The target is an acyl-CoA thioester hydrolase from Rhodospirillales. Its site pairs an exposed strand edge, which offers backbone hydrogen bonds, with a neighboring helix, which offers a surface for side chains.

Target sequence: MTDKHMQMGHMKEGVHHFPVRVYYEDTDAQGIVYHANYLRYAERARTEFLRLIGVPHQDLVVQHDAGFSVRQLTIHYAAPARIDDALVVQTVLQSARGAVMALRQTIHHCAASLASCPPLVAIDLTLACLNQHGRPTRLPRVLLDALDHSHARP

Starting minibinder, 83 residues: GWSYLGLKITLTFEDDKVRVAVKQRDPETGKIERQVATFKFDKSDLKPFSSNLDIIVRAVEKILKRPFDPDKPPPEFRLRRLR

Here is the predicted structure of the unmutated complex.
Amino acid sequence: MTDKHMQMGHMKEGVHHFPVRVYYEDTDAQGIVYHANYLRYAERARTEFLRLIGVPHQDLVVQHDAGFSVRQLTIHYAAPARIDDALVVQTVLQSARGAVMALRQTIHHCAASLASCPPLVAIDLTLACLNQHGRPTRLPRVLLDALDHSHARP
Amino acid sequence: GWSYLGLKITLTFEDDKVRVAVKQRDPETGKIERQVATFKFDKSDLKPFSSNLDIIVRAVEKILKRPFDPDKPPPEFRLRRLR
């Protein structure tokens, strides 16, 4: 059962959009977001993406024995975010095949996404689907079906 | 100054090792990204963590805490080979 009154983000044209406000706790003494917090924003966005399409991460783990581990991650820090910025994390599925899912996540100022402006931060990642024994396992059918119904698969 | 701006960092998680590549675009010329550091470390050298995010965060922090020399603009980088 989804928690619809706490729905965080939305899908538009196959792209998940997750809003983020930068708080003081996210920043250093100069008001610049710590590098690690972009990764935390992106991880929250992935969690909410799965929830939105009907396959919360916890359900995949408990009901389908399908956990995710990062196999590869590239992060590009093009420009900093600052205290009180309004950001959006965009998540695009690149591929989902076998035991592997590839995603691209980009972080933008909310207004800048309209002009095709370059993101502040870009993340490419490959996730391996693992069972409870830490071995690769195929992406669950329920996940693949959910990705199809949301038009997220390229 | 030269902390994380312009860095591109790739982490590859292998069986018992993490391979790290760091690239940066020359800020004066805008030329194609150059690899400015590589490392490899054993996962056993990391404190146990319960989540992949914590592992990624610590690996990135190790890279970004490396000092840049502010007296040499644009930044001078030394390419390091994995051992």

The binder's first strand runs along the target from Arg71 to Tyr77, while its first helix meets target residues between His35 and Glu43. All structures and outcomes here are computed predictions, not measurements, and real binding may differ. Each mutant is built on and compared with the current lead, initially the starting design.

## Mutant 1

What does Thr10Asp do in the binder's first strand?

Prediction: The modelled interaction gets weaker, so Thr10 stays. Both side chains hydrogen-bond to target Thr74, but only threonine also rests against target Gln72. That lost contact and aspartate's poorer fit to strands may explain the cost.

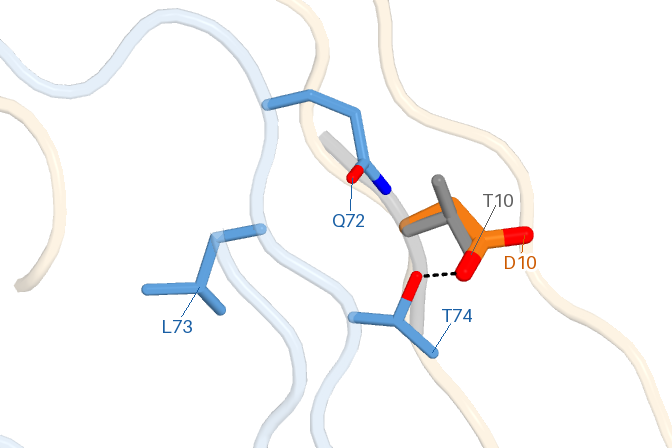
Thr10Asp, with the old side chain gray, the new one orange, and target Gln72, Leu73 and Thr74 blue. Each close-up shows one of several predicted models, with close polar atoms joined by dashes; some don't hold up in repeat predictions, and the text doesn't count them.

## Mutant 2

How does Leu53Tyr, which puts a ring on the binder's helix, fare?

Prediction: Predicted binding is essentially unchanged, and leucine is retained. Leucine touches target Leu39, Arg40 and Glu43, and tyrosine keeps all but Arg40. The extra bulk appears to be accommodated without benefit.

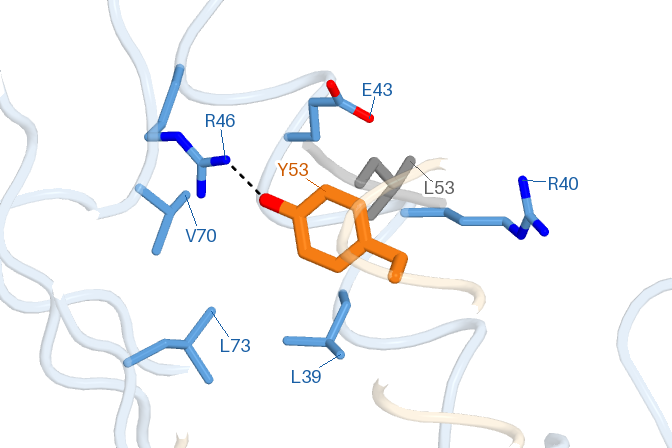
Leu53Tyr among target residues including Leu39, Arg40 and Glu43.

## Mutant 3

What if Leu53Asp places an acid there?

Prediction: The edit is computed to be roughly neutral and is not kept. Aspartate gives up leucine's packing and sits near the like charge of target Glu43, while binder Glu61 loses touch with target His35. These changes look costly, so the contacts do not explain the tolerance.

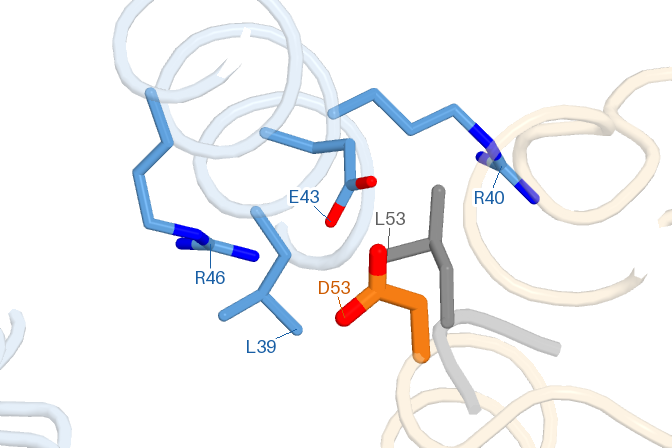
Leu53Asp beside target Leu39, Arg40, Glu43 and Arg46.

## Mutant 4

What follows from Lys8Pro in the first strand?

Prediction: Predicted binding is reduced, and the current lead stands. Lysine lies against target Thr74 and His76, which proline only grazes, and binder Tyr4 loses its hydrogen bonds to target Val33 and Tyr38. Proline constrains the backbone and lacks an amide hydrogen, so it may distort this stretch.

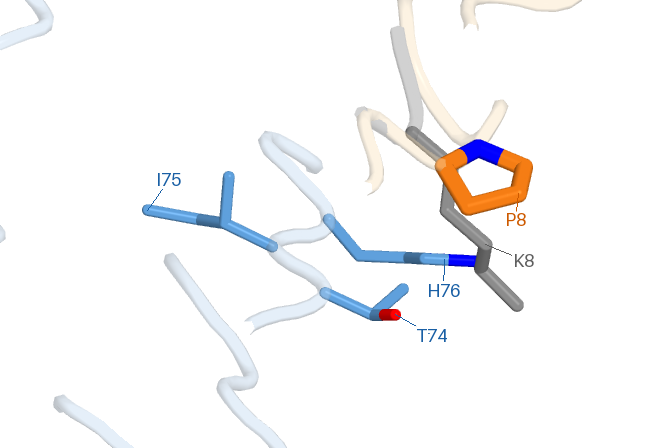
Lys8Pro opposite target Thr74, Ile75 and His76.

## Mutant 5

Farther along the strand, what is the effect of Phe13Asn?

Prediction: The modelled interaction stays about the same, and Phe13 remains. Asparagine trades the ring's packing against target Val70 for a hydrogen bond to that residue's backbone. Some binder helix contacts lapse, but backbone pairing with target Arg71 survives.

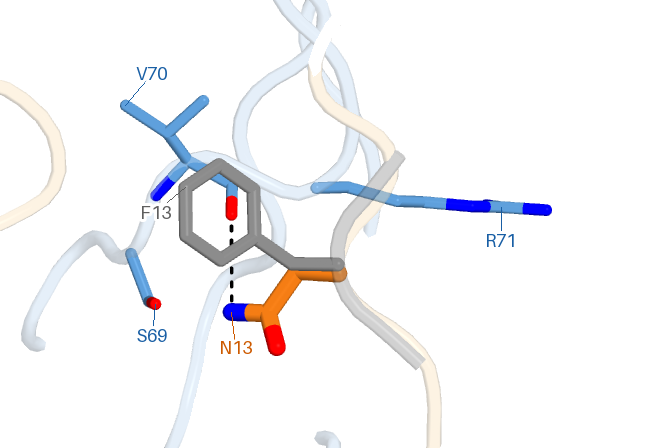
Phe13Asn near target Ser69, Val70 and Arg71.

## Mutant 6

And the longer amide, Phe13Gln?

Prediction: Predicted binding is again about unchanged, so the edit is set aside. Glutamine likewise bonds to the backbone of target Val70 and preserves the pairing with target Arg71. A polar contact seems able to substitute for aromatic packing here.

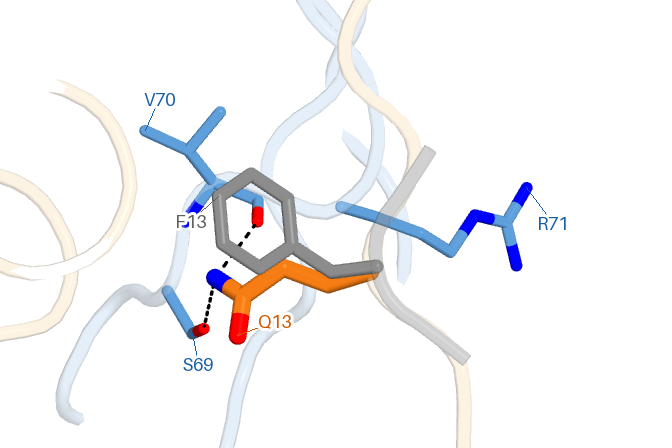
Phe13Gln alongside target Ser69, Val70 and Arg71.

## Mutant 7

What happens with Tyr4Phe in the binder's opening loop plus Gly6Ala in the strand?

Prediction: The pair is computed to be unfavorable and is dropped. Without its hydroxyl, residue 4 loses hydrogen bonds to target Tyr38 and the target Val33 backbone, and it also leaves target His35. Alanine keeps glycine's backbone bond to target Tyr77. The lost bonds are a possible cause, but neither edit is tested alone.

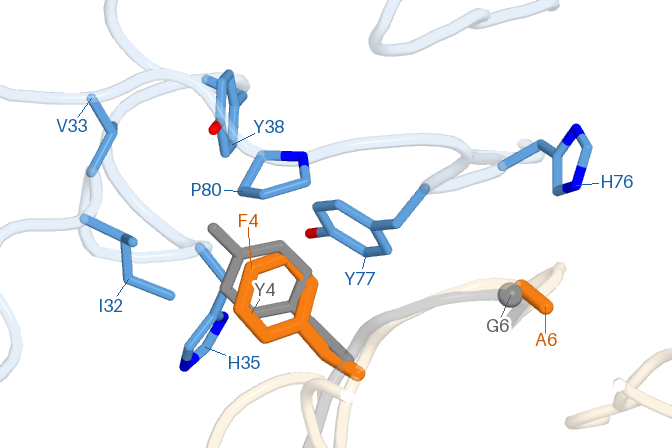
Tyr4Phe and Gly6Ala with target residues including Val33, His35, Tyr38 and Tyr77.

## Mutant 8

How do the adjacent strand edits Lys8Glu and Ile9Leu fare together?

Prediction: The modelled interaction gets stronger, and this mutant becomes the current lead. Glutamate keeps lysine's contact with target Thr74 but not His76. Leucine adds side-chain packing to an existing backbone bond with target Ile75. Elsewhere, binder Phe49 reaches target Val61 and Ala66, and binder Val57 meets target Arg40. Better seating of the binder is a plausible reason, though the credit cannot be divided between the edits.

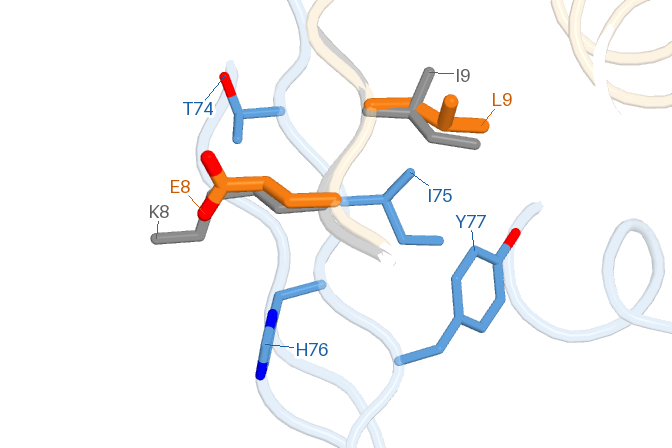
Lys8Glu and Ile9Leu along target Thr74, Ile75, His76 and Tyr77.

## Mutant 9

What does Asn52Ser do in the loop before the binder's helix?

Prediction: It reduces predicted binding, so Asn52 stays. Serine preserves the hydrogen bonds to target Ser69 and the target Val70 backbone, yet the newly gained packing of binder Leu9 and Phe49 disappears. Making the same bonds with a shorter side chain may pull the surroundings out of position.

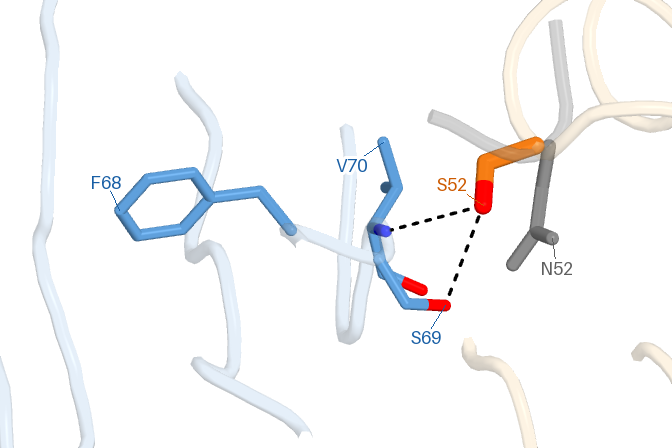
Asn52Ser beside target Phe68, Ser69 and Val70.

## Mutant 10

What comes of Thr12Asn in the first strand?

Prediction: The modelled interaction weakens, and threonine is kept. Threonine only brushes target Arg71 and Gln72, whereas asparagine rests on Gln72 and hydrogen-bonds to it. However, binder Leu9 loses its packing with target Ile75, as does binder Phe49 with target Val61 and Ala66. These losses may outweigh the local gain.

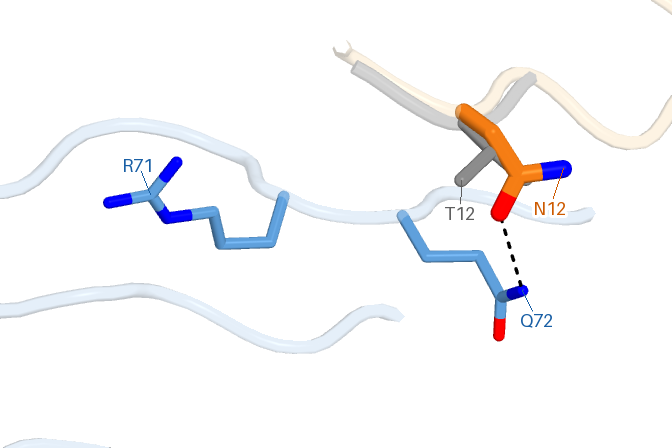
Thr12Asn facing target Arg71 and Gln72.

## Mutant 11

What if Glu8Ala trims the strand's glutamate to a methyl group?

Prediction: This is computed to be unfavorable, and Glu8 remains. Alanine touches target His76 instead of Thr74, and the same packing by binder Leu9 and Phe49 is lost. Since Leu9 is still present, the comparison suggests that glutamate itself contributes.

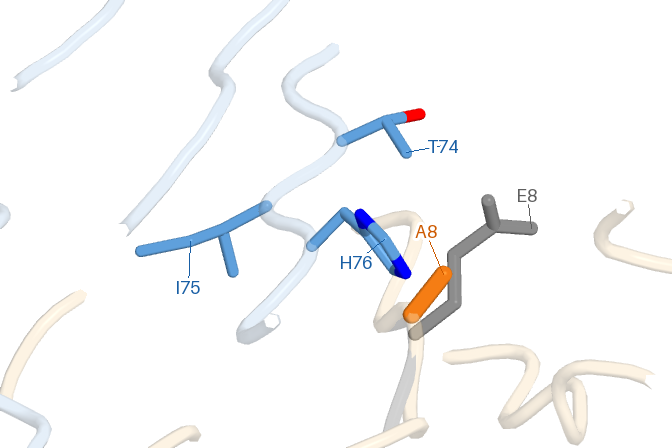
Glu8Ala next to target Thr74, Ile75 and His76.

## Mutant 12

How does the design respond to the strand edits Glu8Phe and Leu11Lys?

Prediction: Predicted binding is reduced, and neither edit is adopted. The binder shifts, and its strand slips by two residues. Lys11 pairs with target Arg71 where leucine paired with target Leu73, and residue 8 moves from target Thr74 to Gln72. Backbone bonds to target Tyr77 are lost. The new register probably fits less well, though either edit could be responsible.

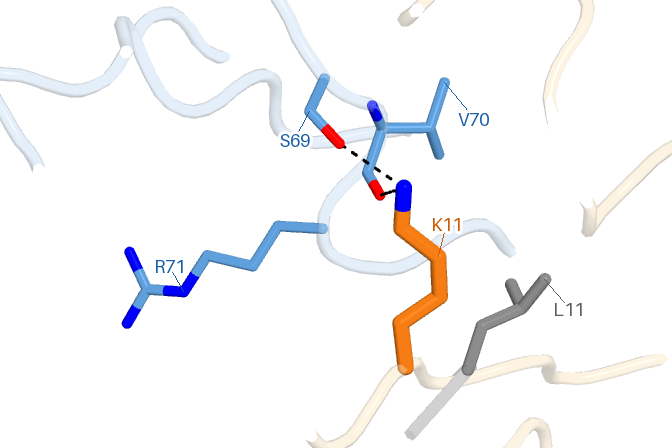
Leu11Lys near target Ser69, Val70 and Arg71, with the old binder overlaid on the new pose.

## Mutant 13

What about Glu8Met, a long side chain with no charge?

Prediction: The modelled interaction gets weaker, leaving glutamate in place. Methionine keeps contact with target Thr74 and adds His76, but binder Phe49 loses target Ala66, Asn131 and Gln132. Together with the alanine result, this suggests that glutamate's charge or polarity matters beyond its length.

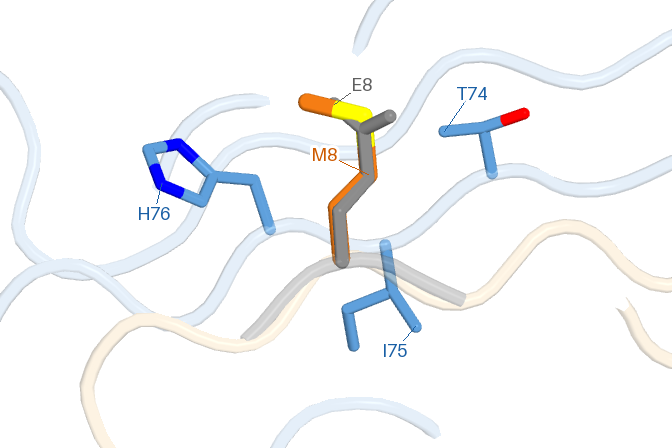
Glu8Met across from target Thr74, Ile75 and His76.

## Mutant 14

What results from combining Leu7Tyr in the strand with Leu53Gln in the helix?

Prediction: The combination is computed to be unfavorable and is discarded. Residue 7 keeps its backbone bond to target Tyr77. Glutamine only skims target Leu39 and Arg40, where leucine was well seated, and binder Phe49 leaves target Gly67. Because position 53 earlier tolerates aspartate, the cost cannot simply be assigned to glutamine.

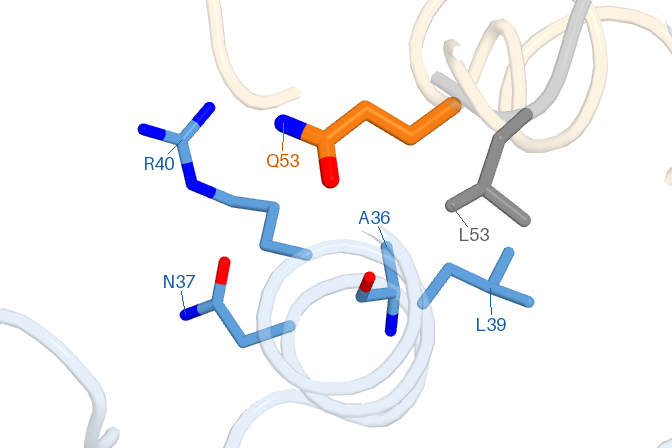
Leu53Gln by target Ala36, Asn37, Leu39 and Arg40, with the old binder superimposed on the new pose.

## Mutant 15

Back in the opening loop, what does Tyr4Asn do?

Prediction: Predicted binding is improved, and the edit joins the current lead. By this stage tyrosine only leans on target His35, without its original hydrogen bonds, and asparagine makes just glancing contact. Binder Leu7 now reaches target His35, and binder Val60 moves from there to target Ala36, although Leu9 and Thr10 in the binder lose some packing. Removing the ring may give its neighbors room to settle.

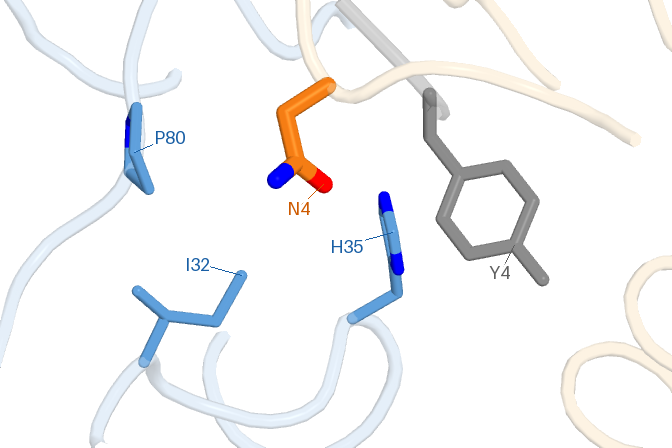
Tyr4Asn near target Ile32, His35 and Pro80.

## Mutant 16

What happens when Gly6Asn adds a side chain at the start of the strand?

Prediction: The modelled interaction is about as strong as before, and glycine stays. Both residues bond to target Tyr77 through the backbone, and the added side chain finds no partner. Glycine's flexibility appears unnecessary for this pairing.

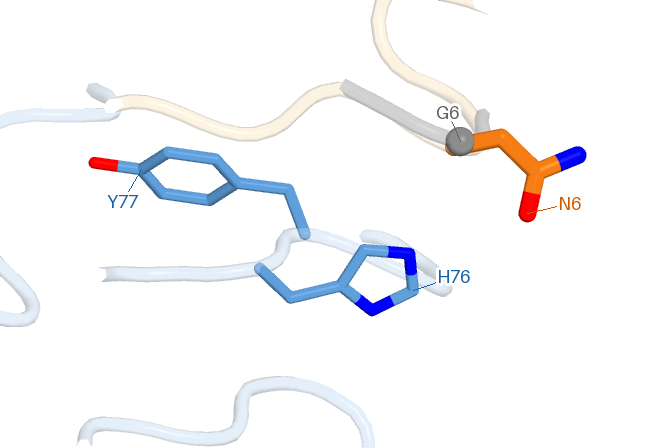
Gly6Asn beside target His76 and Tyr77.

## Mutant 17

What is the effect of Pro74Tyr, in a loop toward the binder's C-terminus?

Prediction: The edit is computed to be favorable and is carried forward. Neither residue makes lasting contact with the target. Elsewhere, binder Asn4 meets target His35, and binder Thr10 and Thr12 engage target Gln72, while binder Leu7 and Leu53 lose target His35 and Arg40, respectively. The effect is presumably indirect, and the contacts do not reveal its origin.

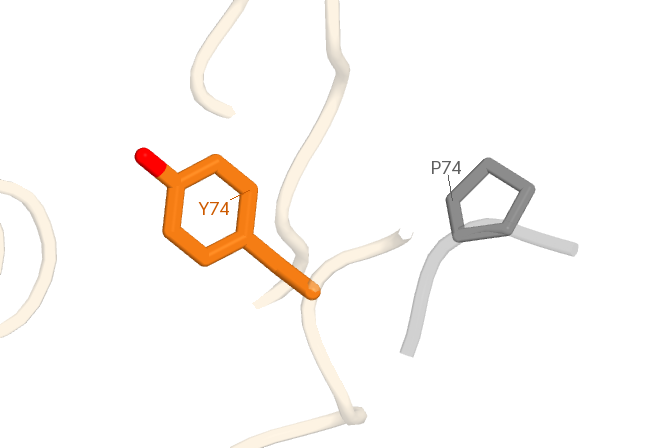
Pro74Tyr, with the old binder overlaid on the new pose and no target residue near enough to draw.

## Mutant 18

How does Asn52Glu, a longer, charged side chain just before the helix, fare?

Prediction: The modelled interaction gets much weaker, and asparagine is retained. Glutamate makes the same kinds of contact with target Ser69 and Val70, but the binder as a whole shifts. Its Phe49 leaves target Val61 and Asp65, and its Asn4 leaves target His35. As with serine, a different reach may preserve local bonds at the expense of the wider fit.

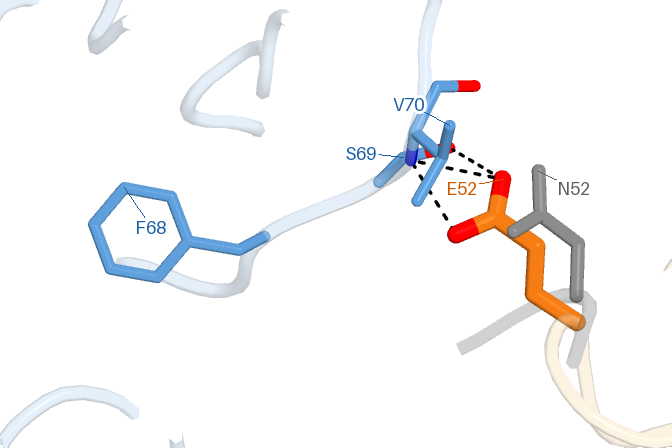
Asn52Glu against target Phe68, Ser69 and Val70.

## What the predictions favor

The best design overall is mutant 17, which carries Tyr4Asn, Lys8Glu, Ile9Leu and Pro74Tyr. Its predicted binding is greatly improved over the start, and its interface is modelled with confidence.

Final sequence: GWSNLGLELTLTFEDDKVRVAVKQRDPETGKIERQVATFKFDKSDLKPFSSNLDIIVRAVEKILKRPFDPDKPYPEFRLRRLR

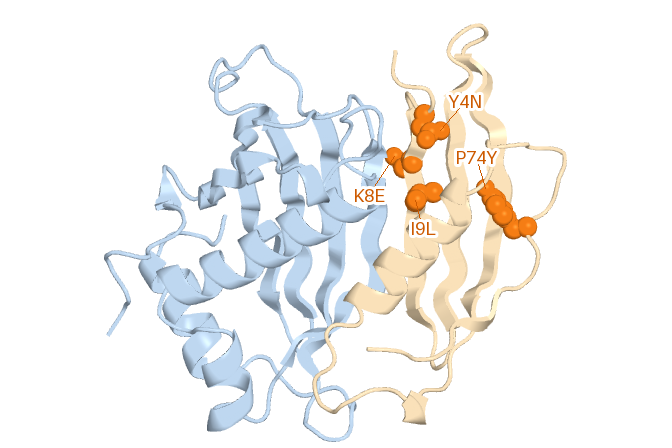
The final complex, with the target pale blue, the binder pale orange, and side chains that differ from the start as orange spheres.

The predictions favor a binder strand, residues 6 to 13, paired in register with target Arg71, Leu73, Ile75 and Tyr77. Among the side chains tried, they prefer glutamate at binder position 8, accompanied by leucine at 9 against target Ile75, and threonines at 10 and 12 beside target Gln72. Binder position 13 accepts a ring or an amide, and position 6 accepts glycine or asparagine.

Beyond the strand, they favor asparagine at binder position 52, bonded to target Ser69 and Val70. Binder Phe49 lies in the patch around target Val61 and Ala66. It is never edited, but it loses contacts in many mutants with reduced predicted binding. The binder's helix covers target His35, Ala36 and Leu39 with nonpolar side chains, although its position 53 is tolerant. In the binder's loops, asparagine is preferred to a tyrosine that has lost its hydrogen bonds at 4, and tyrosine to proline at 74.

The predictions argue against proline at binder position 8, replacing the strand's threonines with aspartate at 10 or asparagine at 12, and serine or especially glutamate at 52. They also disfavor edits that gain a local contact while shifting the strand's register or unseating Phe49.